A nanobody against an Erysipelotrichaceae transcriptional repressor

This site posed a problem of mixed chemistry: nonpolar side chains lay among polar groups, acids and exposed backbone, on a surface of helix, loop and strand. A binder had to cover the greasy parts without leaving polar atoms buried and unpaired. The target was a transcriptional repressor from Erysipelotrichaceae, possibly a single domain of it.

Target sequence: MTYKHSKQRDMIMEFMQSMPGHASAEQIYEGMNQAGLKISLATIYRNLGILSDIQQVRKIPIDGDRFVYDKTSEPHYHFFCEKCHNLYDLEAPFDPEYQNQFTHDQVVGNIHSHEVVVKGVCKDCLDK

Starting nanobody: QVQLQESGGGLVQAGGSLRLSCAASGTGYDIIFMGWYRQAPGKEREFVAAIFSKGFTNYADSVKGRFTISRDNAKNTVYLQMNSLKPEDTAVYYCAVFLYSSRGGSLRPYWGQGTQVTVSS

All structures, and every gain, loss or tie described here, were computed rather than measured. Residues are numbered sequentially along each chain, not by an antibody scheme. In each round, a script mutated the best nanobody so far, the incumbent, and the variant was compared with it.

1. The mutation p.Ser53Ala, in CDR2, had a neutral predicted effect. Serine and alanine both only grazed target Ser18, which suggested that the hydroxyl contributed little in this pose. Binder Ile32 gained a contact with target Pro20, but the starting design remained the incumbent.

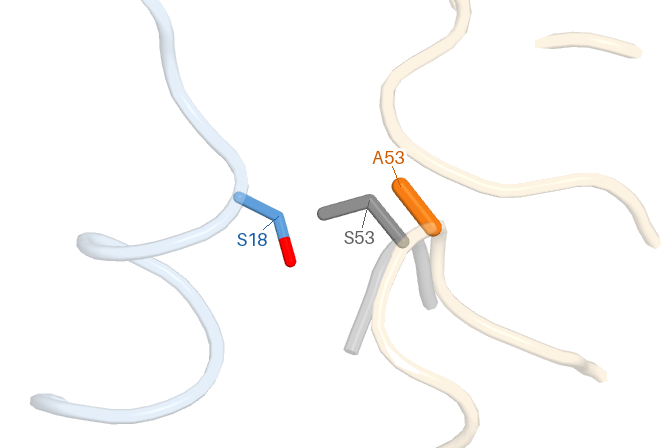
The p.Ser53Ala mutation beside target Ser18, with the old side chain gray, the new one orange and target residues blue. Each close-up shows one of several predicted models, with close polar atoms joined by dashes; some don't hold up in repeat predictions, and the text doesn't count them.

2. For p.Phe33Tyr, in CDR1, the predicted effect was negative. Phenylalanine had rested against target Phe15, Gln34 and Ala35. Tyrosine kept only Ala35, adding a hydrogen bond to its backbone. Accommodating the hydroxyl may have shifted the ring at a cost that the new bond did not repay, and Phe33 stayed.

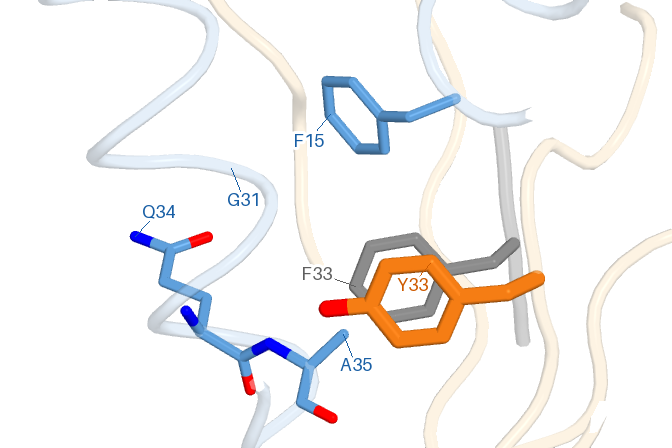
The p.Phe33Tyr mutation with target Phe15, Gly31, Gln34 and Ala35.

3. Combining p.Ile32Pro in CDR1 with p.Phe56Asp in CDR2 gave a negative predicted effect. Isoleucine had covered target Phe15, Ser18 and Met19, whereas proline reached only Ser18. At binder position 56, a ring lying on target Leu37 gave way to a carboxylate near target Glu14. Lost nonpolar contact and charge repulsion were both plausible causes, and neither mutation was kept.

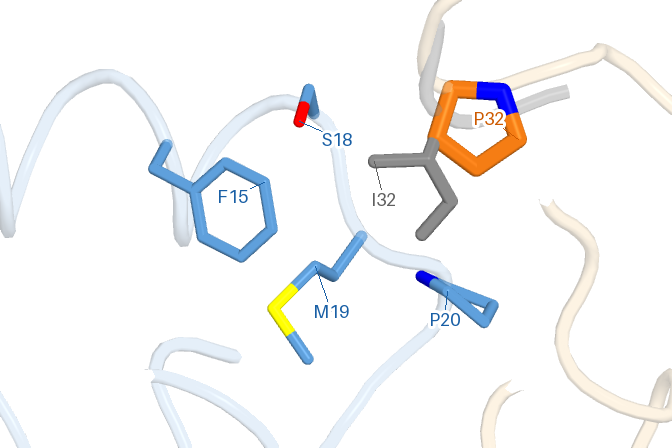
The p.Ile32Pro mutation with target Phe15, Ser18, Met19 and Pro20.

4. The predicted effect of p.Ile31Val in CDR1 with p.Ala50Arg in CDR2 was strongly negative. Binder Ile31 had merely brushed target Ser18, while binder Ala50 had sat against target Ala35. The variant could not be placed reliably, so its contacts were unknown. A long, charged arginine probably suited that close methyl contact poorly, although it was not tested alone. The pair was discarded.

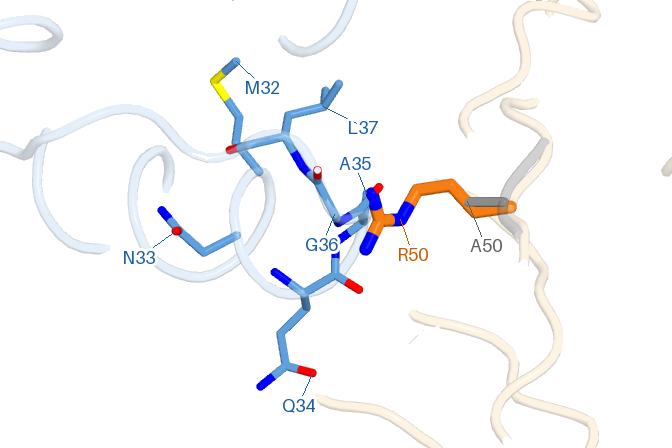
The p.Ala50Arg mutation, with the variant laid onto the earlier pose, near target Met32 through Leu37.

5. Two CDR3 mutations, p.Tyr100Ser and p.Arg103Glu, together had a neutral predicted effect. Serine preserved the tyrosine's contact with target Pro20. Glutamate lay against target Tyr88, where arginine had only skimmed Tyr88 and Asp89. Elsewhere, binder Ile32 and Phe33 lost target Phe15, and binder Phe52 lost target Leu37. Gains and losses may have cancelled; the incumbent stood.

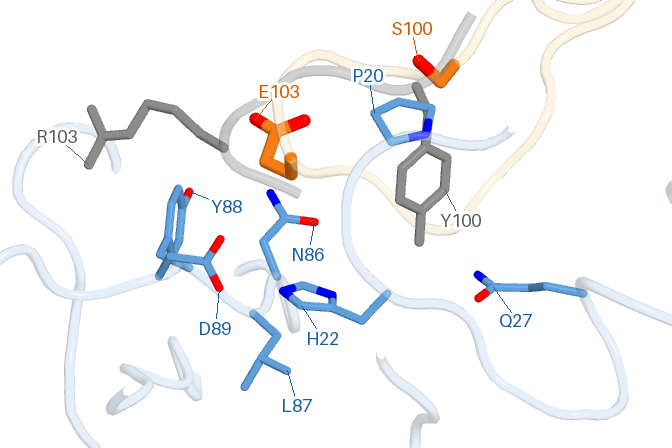
The p.Tyr100Ser and p.Arg103Glu mutations with target Pro20, His22, Gln27 and Asn86 through Asp89.

6. With p.Ile32Trp in CDR1 and p.Asn58Leu in CDR2, the predicted effect was negative. No dependable pose emerged. In the incumbent, Asn58 hydrogen-bonded to the backbone of target Ala35 and Gly36 and touched Leu37; a leucine side chain cannot make such bonds. Tryptophan may also have been too bulky for the isoleucine's place by target Phe15, Ser18 and Met19. Both were dropped.

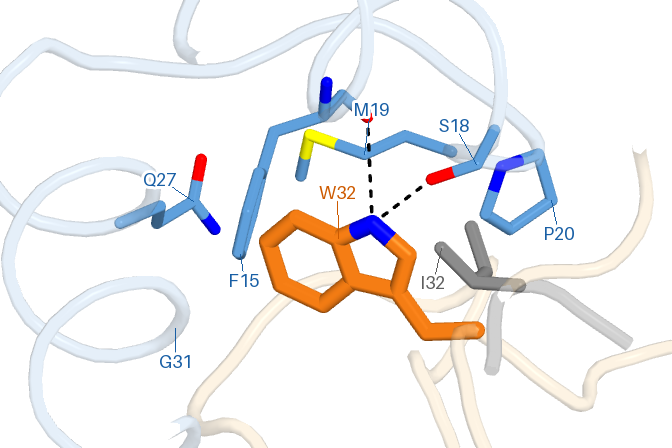
The p.Ile32Trp mutation with target Phe15, Ser18, Met19, Pro20, Gln27 and Gly31.

7. At the same positions, p.Ile32Leu with p.Asn58Ala had a negative predicted effect. Leucine retained all the isoleucine's partners. Alanine still touched target Leu37 but gave up the hydrogen bonds to the target backbone, while binder Phe33 lost target Phe15 and binder Ala50 lost target Ala35. The missing amide was the likelier cause, though the pairing left this unproven. The incumbent was retained.

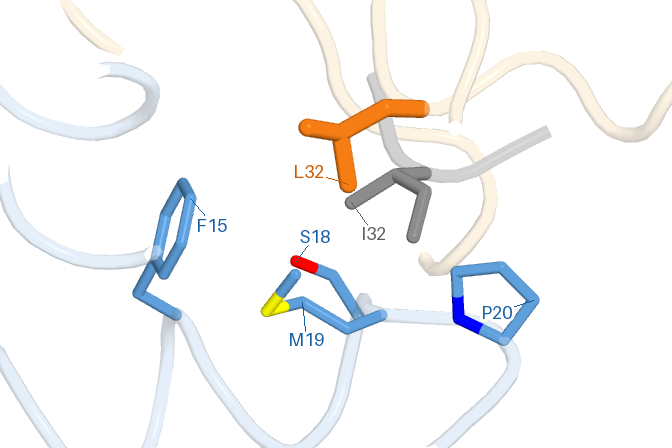
The p.Ile32Leu mutation with target Phe15, Ser18, Met19 and Pro20.

8. A strongly negative predicted effect followed p.Ile32Arg with p.Phe33Ile, both in CDR1. The original neighbours had jointly covered target Phe15, Ser18, Met19, Gln34 and Ala35, but the variant had no trustworthy placement. Adding a charge to this largely nonpolar patch while removing an aromatic ring could have undone the fit. Neither mutation went forward.

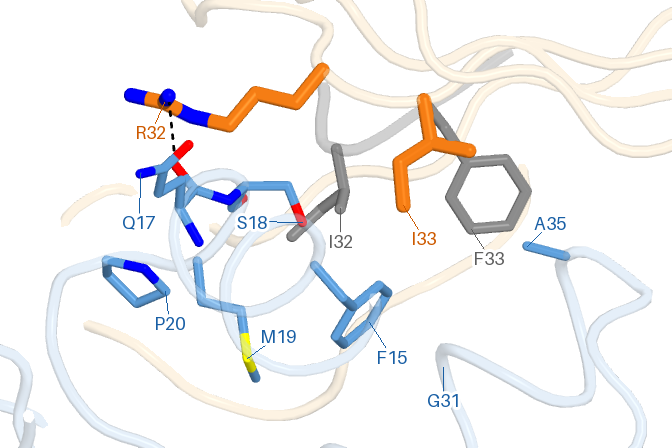
The p.Ile32Arg and p.Phe33Ile mutations with target Phe15, Gln17, Ser18, Met19, Pro20, Gly31 and Ala35.

9. In CDR3, p.Gly105Ala made no appreciable predicted difference. The glycine backbone had hydrogen-bonded to target Gln27, whereas alanine only lightly touched target Gln27 and Asn86. That bond appeared dispensable, but the methyl brought no advantage, so glycine remained.

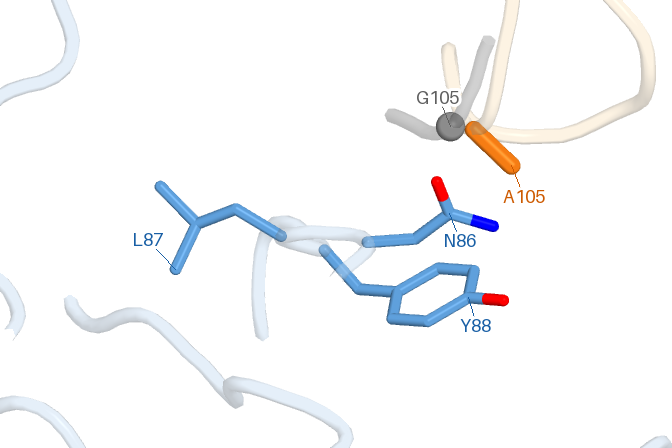
The p.Gly105Ala mutation with target Asn86, Leu87 and Tyr88.

10. When p.Ile32Arg in CDR1 was paired with p.Leu107His in CDR3, the predicted effect was strongly negative. The pose was too uncertain to yield contacts. Binder Leu107 had made only glancing contact with target Gly31, while Ile32 had lain on target Phe15, Ser18 and Met19. Arg32, shared with round 8, was the natural suspect, though it was never isolated. The variant was set aside.

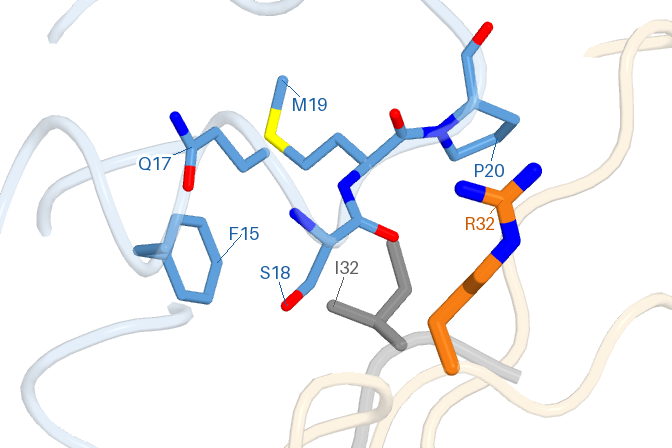
The p.Ile32Arg mutation, with the variant laid onto the earlier pose, near target Phe15 and Gln17 through Pro20.

11. The predicted effect of p.Asp30Met, in CDR1, was neutral. Aspartate had just reached target Pro20, and methionine settled against it. A nonpolar chain is a reasonable partner for proline, but this contact evidently added little, and Asp30 was kept.

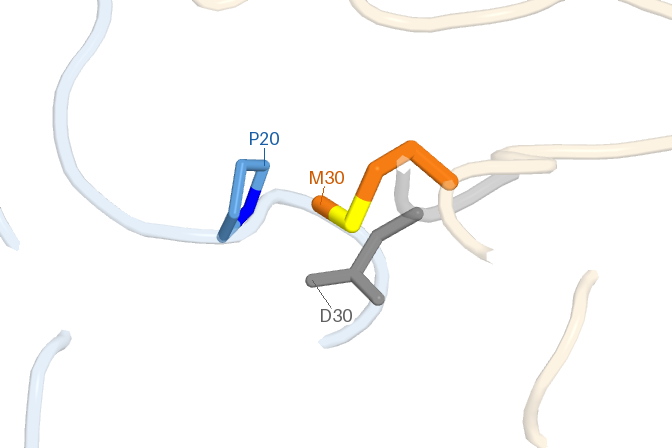
The p.Asp30Met mutation beside target Pro20.

12. Introducing p.Ser101Glu into CDR3 left the prediction essentially unchanged. Neither side chain made lasting contact with the target, so the added charge probably faced solvent. Binder Ile32 picked up target Pro20, as in round 1, again without displacing the incumbent.

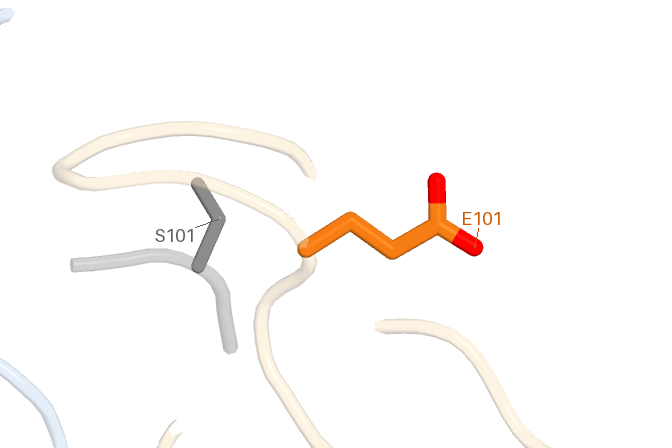
The p.Ser101Glu mutation, with the old binder laid onto the new pose and no target residue close enough to draw.

13. For p.Ile32Val, in CDR1, the predicted effect was positive. Valine, shorter by one carbon, kept target Ser18 and Met19 but lost Phe15. Contacts appeared elsewhere: binder Lys54 met target Gln17, binder Tyr100 met target Gly21, and the backbone of binder Gly104 hydrogen-bonded to target Gln27. The smaller branched side chain may have let the surrounding loops settle closer. This variant became the incumbent.

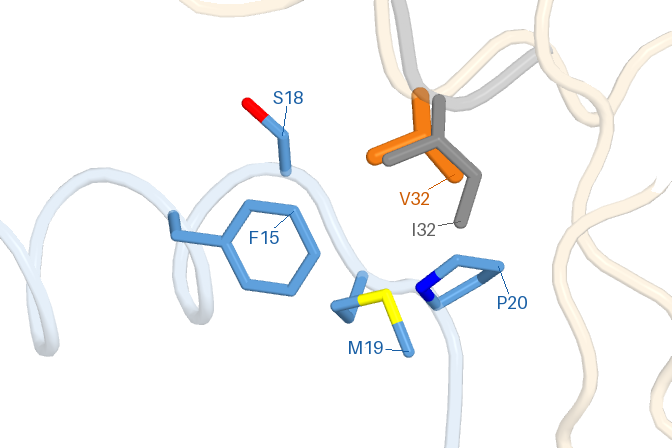
The p.Ile32Val mutation with target Phe15, Ser18, Met19 and Pro20.

14. On the Val32 background, p.Gly28Leu in CDR1 with p.Lys54Thr in CDR2 had a positive predicted effect. Binder position 28 made no stable target contact before or after. Threonine kept the lysine's contact with target Gln17, added Ser18 and hydrogen-bonded to Glu14, while binder Ser53 lost a hydrogen bond to target Ser18. A short hydroxyl side chain seemed suited to this polar helix face, but an indirect contribution from Leu28 could not be excluded. Both mutations entered the incumbent.

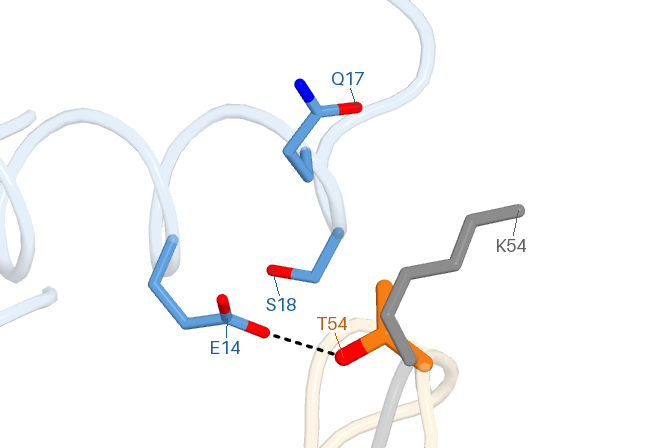
The p.Lys54Thr mutation with target Glu14, Gln17 and Ser18.

15. Together, p.Phe98Thr and p.Arg103Thr in CDR3 were neutral in predicted effect. Binder position 98 exchanged packing against target Gln34 for a hydrogen bond to it. Arg103, which in the incumbent lay on target Tyr88 and formed a salt bridge with Asp124, became a threonine touching target Asn86. Binder Val32 gained target Phe15, and binder Tyr100 lost target His22. These exchanges apparently balanced, and neither mutation was adopted.

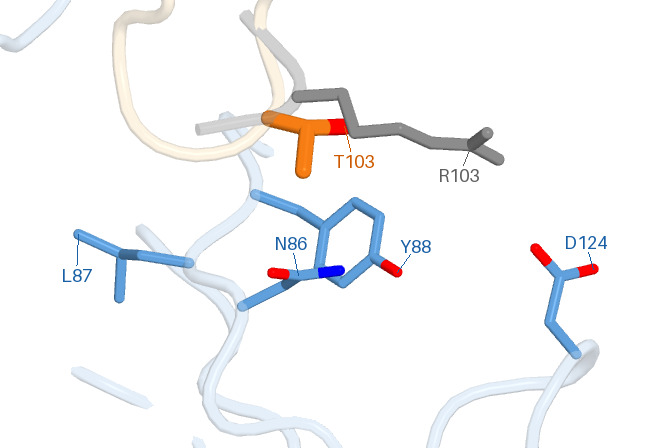
The p.Arg103Thr mutation with target Asn86, Leu87, Tyr88 and Asp124.

The best design overall came from round 14 and carried p.Gly28Leu, p.Ile32Val and p.Lys54Thr. It was predicted to be far better than the start, with moderate confidence in the modelled interface.

Final nanobody: QVQLQESGGGLVQAGGSLRLSCAASGTLYDIVFMGWYRQAPGKEREFVAAIFSTGFTNYADSVKGRFTISRDNAKNTVYLQMNSLKPEDTAVYYCAVFLYSSRGGSLRPYWGQGTQVTVSS

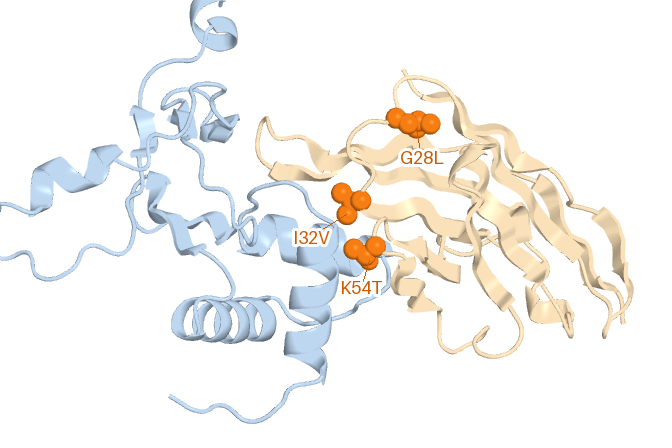
The final complex, with the target pale blue, the binder pale orange and side chains that differ from the start as orange spheres.

The predictions favored a compact, branched, nonpolar side chain at binder position 32, against target Ser18 and Met19; valine there was the only improvement isolated to one mutation. Around target Phe15 and Gln34 through Leu37, they favored retaining binder Phe33, Phe56, a small Ala50 and the backbone-binding amide of Asn58. Binder Phe52 and the framework residues Tyr37 and Phe47 also engaged this patch but were never varied. A short hydroxyl side chain at binder position 54 appeared to suit target Glu14, Gln17 and Ser18. CDR3 extended the interface through Tyr100, on target Met19 through His22, and the Gly104 backbone, bonded to target Gln27 and Leu87, yet tolerated several substitutions.

The predictions disfavored tyrosine at binder position 33. Less certainly, because these came in pairs, they disfavored arginine at 32 or 50, proline or tryptophan at 32, an acid at 56 near target Glu14, and removal of the amide at 58.